The target is a glycosyl transferase from Pseudomonadota.

Target sequence: MTNDQAFRGTTASFPTLSIVTPSFNQAPFLPQTLDSVLDQKYPGLEYIVIDGGSTDGSREILESYNDRLTFWVSEKDRGQVHALNKGFERATGDWVGWQNSDDFYLPGAFESFAVATRRYPDADIVLADIVLVDEASAPIRDVRYVKPTYESLFAEGMVLANQAAFWRRALHERVGFLDEQYNCSFDYDWFMRLLKSGRAVHVREHWGCLRYHGQSKTSVLTERFAKENQAIRGGRAPSGLSVAYSQLRRLALMLAHGDIEYVMRGLWRRAGRN

Starting binder sequence: GRRRFILFVYMHIKDDSDDIDYPVLYIFDILLDDDDGDITIILNIHVFLLIINRSDGSYRFYYYRFRFRRRF

All structures and binding effects described here are predicted by a model, and none is an experimental result.

## Candidate 1: Tyr22His

Tyr22, on the binder's second strand, rests against Leu253 and Ala256 on a helical part of the target. With histidine in its place, the candidate scores below the starting design, which remains the incumbent.

His22 touches the same residues, but elsewhere the salt bridge from binder Asp18 to target Arg119 disappears. A smaller, more polar ring probably covers this nonpolar patch less well, although the distant loss may also contribute.

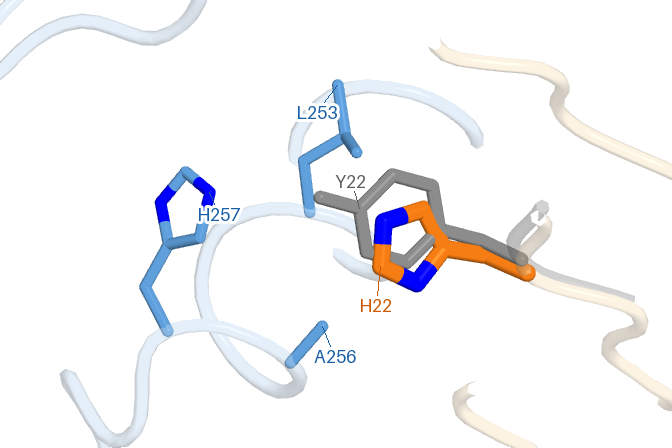
Tyr22His beside target Leu253, Ala256 and His257, with the old side chain in gray, the new one in orange and target residues in blue. The close-ups each come from a single predicted structure, whose polar contacts are dashed; the text follows the consensus of the predictions, so the two can differ.

## Candidate 2: Met11Trp

On the binder's first strand, Met11 lies against target Tyr245, Leu248 and Arg249. The tryptophan replacement is far less likely to bind, by the model, and is discarded.

The complex cannot be placed with confidence, so no new contacts can be assigned. Methionine is slender and flexible, and a rigid double ring may simply not fit the space it occupies.

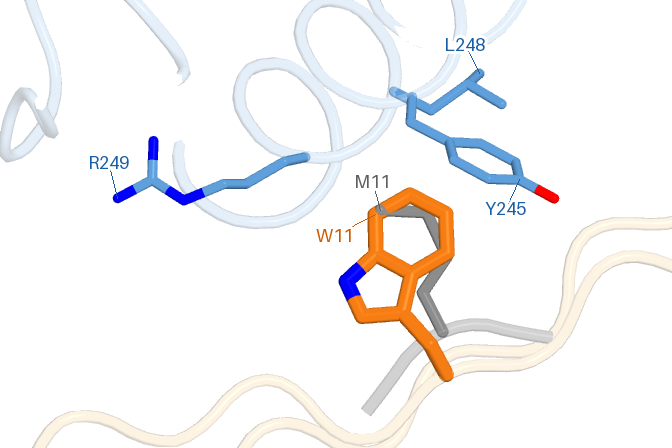
Met11Trp, shown with target Tyr245, Leu248 and Arg249.

## Candidate 3: Tyr26Ser + Phe68Tyr

Tyr26, on the binder's second strand, packs against target Leu248 and Leu251 and hydrogen-bonds to the backbone of Leu248 and Ala252. Phe68, on the fourth strand, touches target Leu267. Replacing both gives a candidate that underperforms the incumbent by a wide margin in silico, and neither change is kept.

Ser26 makes no lasting contact with the target, while Tyr68 meets Ala271 instead of Leu267. Removing a large side chain from the target's leucines is a plausible cause, but its effect cannot be separated from that of the added hydroxyl at position 68.

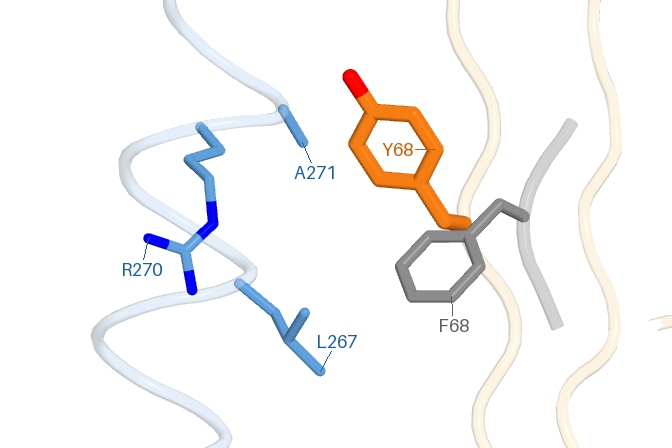
Phe68Tyr near target Leu267, Arg270 and Ala271.

## Candidate 4: Tyr26Met

Here binder Tyr26 alone is replaced, the residue that both packs on the target's leucines and hydrogen-bonds to its backbone. The candidate scores about level with the incumbent, which stays in place.

Met26 lies against target Leu248, Leu251 and Ala252 without the hydrogen bonds. Those bonds therefore seem dispensable, provided that a sizeable nonpolar side chain covers the patch.

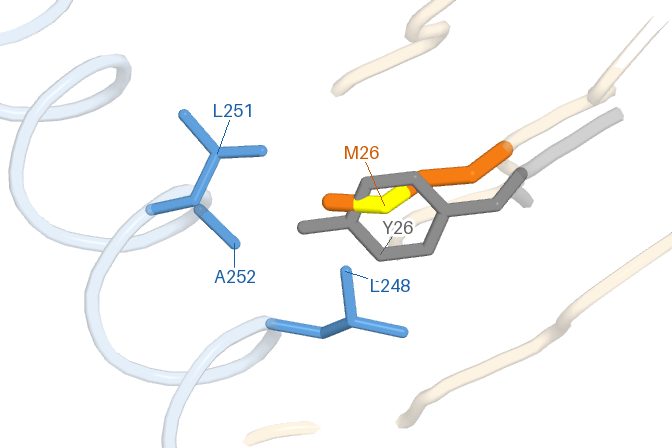
Tyr26Met with target Leu248, Leu251 and Ala252.

## Candidate 5: Tyr26Phe

This replacement keeps the ring that binder Tyr26 sets against target Leu248 and Leu251 and removes the hydroxyl that bonds to the target backbone. The candidate outperforms the starting design in silico and becomes the incumbent.

Phe26 packs against Leu248, Leu251 and Ala252, as methionine does. Burying a hydroxyl means stripping it of water, a cost that tyrosine's hydrogen bonds may not repay here. Phenylalanine avoids that cost and offers a broader, more rigid surface than methionine, which could explain its advantage over both.

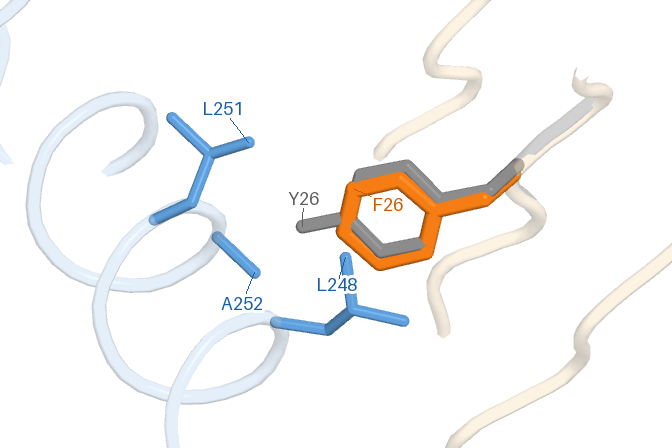
Tyr26Phe with target Leu248, Leu251 and Ala252.

## Candidate 6: Met11Leu + Phe66Tyr

In the incumbent, Met11 reaches target Tyr245, Leu248 and Arg249, while Phe66 on the fourth strand sits among target Leu255, Val263, Met264 and Leu267. By the model, the double replacement is less likely to bind, and it is set aside.

Leu11 no longer reaches Arg249, and Tyr66 retains only Met264 and Leu267. Leucine is shorter than methionine, and tyrosine brings a polar group to a hydrophobic surface. Either change, or both, could account for the decline.

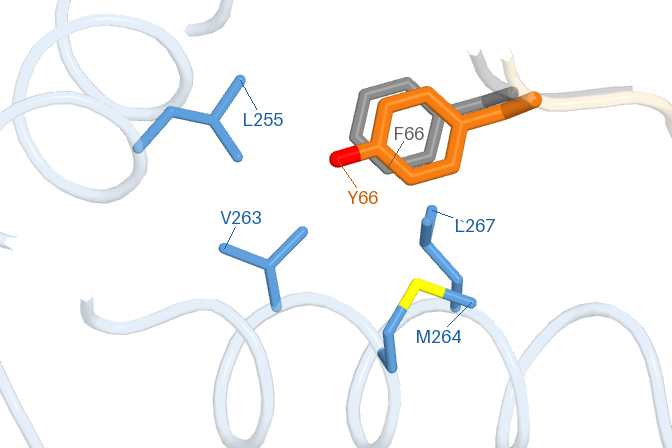
Phe66Tyr beside target Leu255, Val263, Met264 and Leu267.

## Candidate 7: Ile13Leu + Asp18Gly

Ile13, on the binder's first strand, contacts target Arg249 and Leu253. Asp18, in the following loop, forms a salt bridge with target Arg119 and both packs against and hydrogen-bonds to Tyr120. This pair of replacements scores below the incumbent and is dropped.

Leu13 keeps isoleucine's partners, but Gly18 has no stable hold on the target and the loop's contacts rearrange. Binder Asp15 loses its salt bridge to Lys147, and Ser17 leaves Tyr120. Binder Asp16 takes over both partners and adds a backbone hydrogen bond with target Arg199. Farther away, binder Tyr64 loses its hydrogen bond to the backbone of Leu255. Swapping an anchoring aspartate for flexible glycine is the likelier cause, though neither replacement is tested alone.

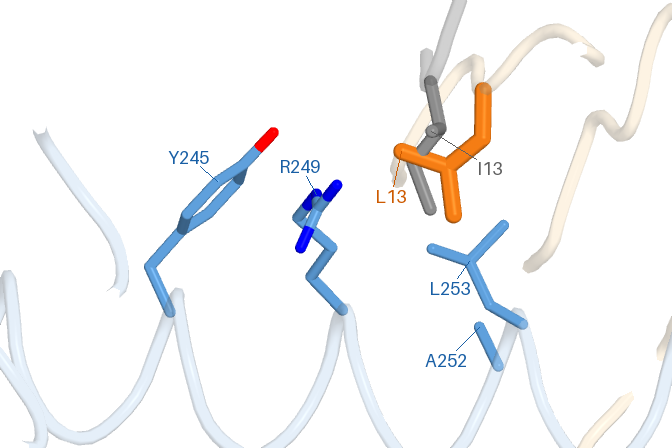
Ile13Leu with target Tyr245, Arg249, Ala252 and Leu253.

## Candidate 8: Ser17Asp + Pro23Phe

Ser17, in the same binder loop, touches target Tyr120, whereas Pro23 on the second strand has no persistent target contact. The candidate is more likely to bind, by the model, and both replacements pass into the new incumbent.

Asp17 packs against Tyr120 and Val201 and forms salt bridges with Lys147 and Arg199, so its negative charge complements this basic region of the target. Phe23 stays clear of the target, but it may regularize the strand by supplying the backbone NH that proline lacks. Because the replacements arrive together, the gain cannot be credited to the new salt bridges.

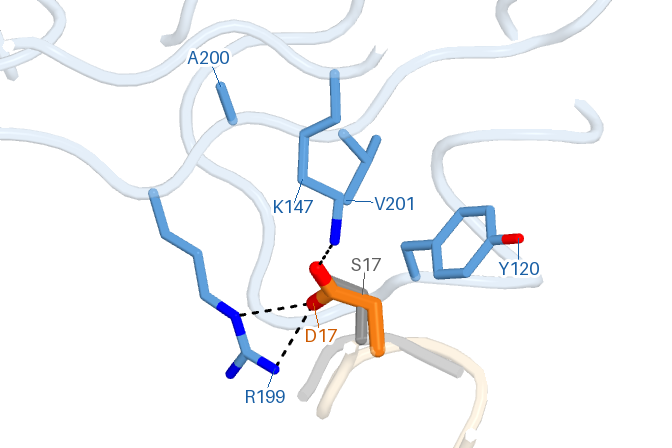
Ser17Asp with target Tyr120, Lys147, Arg199, Ala200 and Val201.

## Candidate 9: Ile13Trp + Leu49Val

Binder Ile13 lies against target Arg249 and Leu253, and Leu49 on the third strand lies against Leu255. With the first enlarged and the second shortened, the candidate scores far below the incumbent and goes no further.

Trp13 keeps the old contacts and adds Ala252, while Val49 touches Ala256 in place of Leu255. The bulky ring may prevent the binder's sheet from seating closely, or valine may leave a gap beside Leu255. The contacts alone do not explain so large a drop.

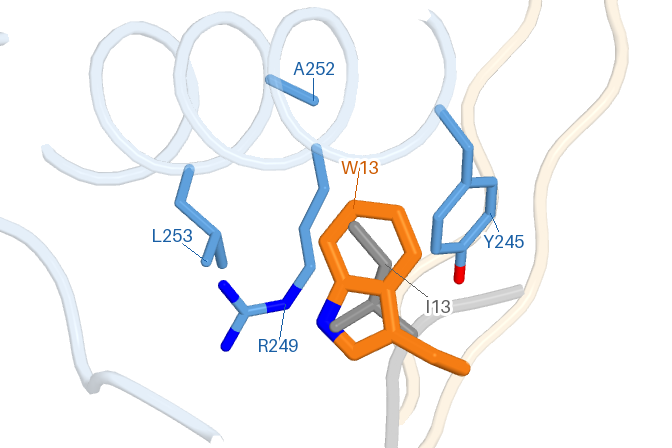
Ile13Trp with target Tyr245, Arg249, Ala252 and Leu253.

## Candidate 10: Met11Val

Binder Met11, which spans target Tyr245, Leu248 and Arg249, is exchanged for a short, branched residue. The result underperforms in silico, so the incumbent keeps its methionine.

Val11 reaches only Tyr245. Nearby, binder Val9 picks up a contact with Leu248, apparently without making up the loss. Taken with the tryptophan and leucine candidates, this suggests that position 11 needs length without great bulk.

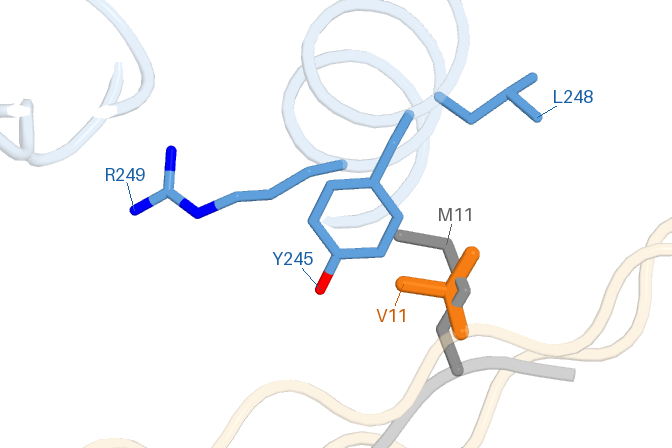
Met11Val beside target Tyr245, Leu248 and Arg249.

## Candidate 11: Leu7Ile

Leu7 sits on the binder's first strand and does not consistently touch the target. The isoleucine replacement is about as likely to bind as the incumbent, by the model, and is not adopted.

Ile7 also makes no regular contact, although binder Val9 comes to rest against target Leu248. An exchange between similar side chains outside the interface would be expected to matter little.

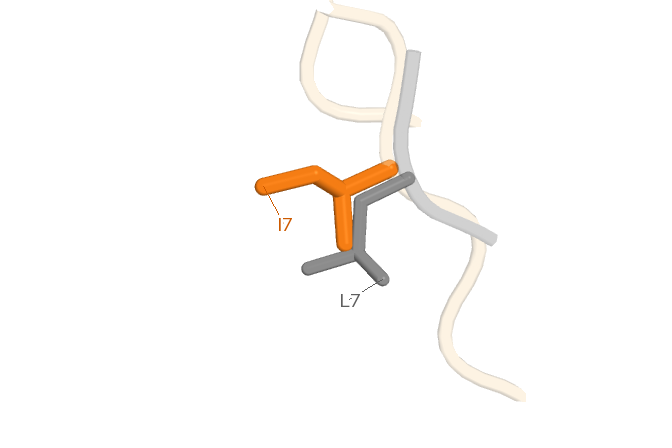
Leu7Ile, with no target residue near enough to be drawn.

## Candidate 12: Tyr10Phe + Asp17Ala

Tyr10, on the binder's first strand, has no sustained target contact. Binder Asp17 packs against target Tyr120 and Val201 and pairs with Lys147 and Arg199. In silico the candidate performs much like the incumbent, which is retained.

Phe10 remains off the interface, and Ala17 touches only Tyr120. Unless Phe10 hides a loss, the Asp17 salt bridges add little, perhaps because water competes for these charged groups. This raises the possibility that Pro23Phe supplies much of the gain in candidate 8, without establishing it.

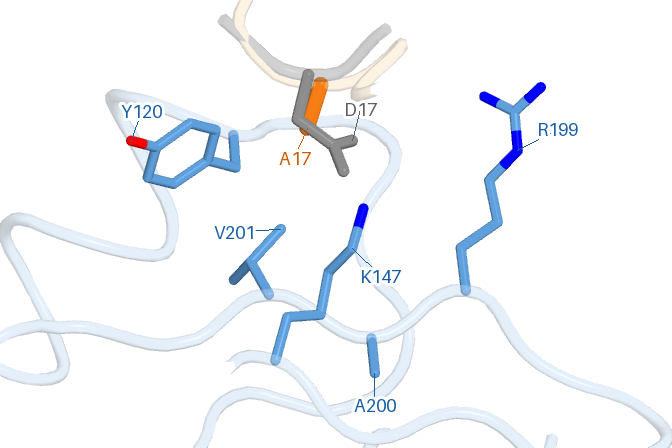
Asp17Ala with target Tyr120, Lys147, Arg199, Ala200 and Val201.

## Candidate 13: Leu32Ile

Leu32, on the binder's second strand, forms no steady contact with the target. Its replacement by isoleucine scores essentially the same, leaving the incumbent unchanged.

Ile32 is likewise outside the interface, and the strand presumably accommodates either isomer.

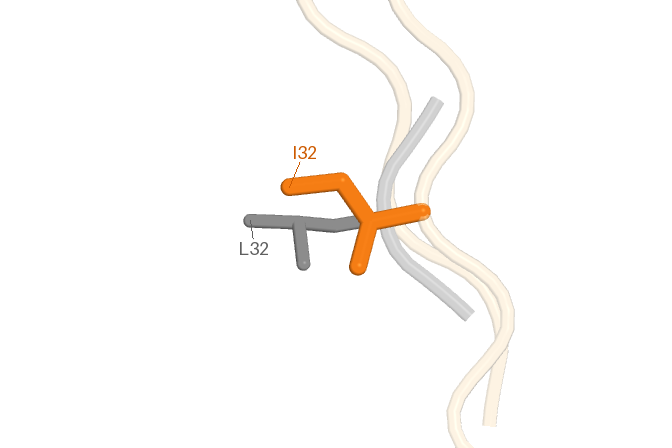
Leu32Ile, where no target residue is close enough to appear.

## Candidate 14: Asp15Gln

Asp15, on the binder's first strand just before the acidic loop residues 16 to 18, forms a salt bridge with target Lys147. With neutral glutamine there, the candidate is much less likely to bind, by the model, and is rejected.

Gln15 only grazes Lys147 and Leu253. In addition, binder Asp17 loses its packing on Tyr120, and Asp18 loses both its salt bridge to Arg119 and its hydrogen bond to Tyr120. The short, charged side chain at position 15 thus appears to hold the loop in register with the target.

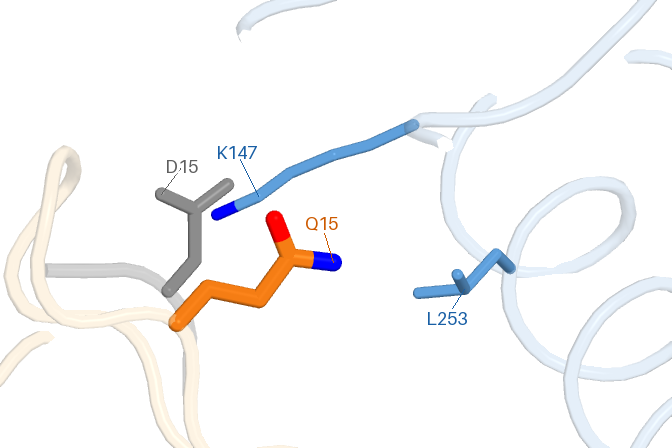
Asp15Gln beside target Lys147 and Leu253.

## Final design and target preferences

The best design overall is candidate 8, which carries Ser17Asp + Pro23Phe + Tyr26Phe. It far outperforms the starting design in silico, and its interface is predicted with confidence.

Final binder sequence: GRRRFILFVYMHIKDDDDDIDYFVLFIFDILLDDDDGDITIILNIHVFLLIINRSDGSYRFYYYRFRFRRRF

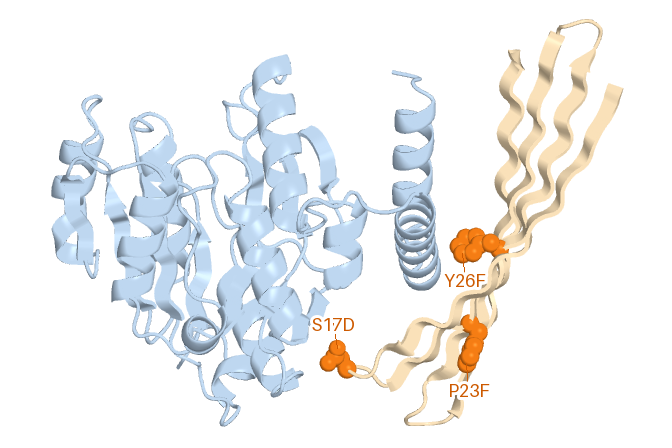
The whole final complex, with the target in pale blue, the binder in pale orange and side chains that differ from the start as orange spheres.

The predictions favor a largely nonpolar sheet laid over the target's helical surface from Tyr245 to Leu267. On the binder, position 11 suits long, flexible methionine, and position 26 does best with phenylalanine against target Leu248, Leu251 and Ala252. Tyrosine is preferred to histidine at position 22. Ile13, Leu49, Phe66 and Phe68 are worth keeping, although the evidence comes only from paired replacements. Binder Val24, Phe28, Val47, Ile51 and Tyr64 complete this surface but are untested.

At the target's basic loop region, the predictions favor binder Asp15 opposite Lys147 and, less certainly, Asp18 opposite Arg119 and Tyr120. A charge at position 17 appears optional. Away from the interface, Phe23 may help by supporting its strand, while conservative changes at positions 7, 10 and 32 seem to make little difference.

The changes to avoid, by the model, are tryptophan or valine at position 11, histidine at 22 and loss of the charge at 15. Paired replacements also caution against serine at 26, glycine at 18, tryptophan at 13, valine at 49 and added hydroxyls at 66 or 68.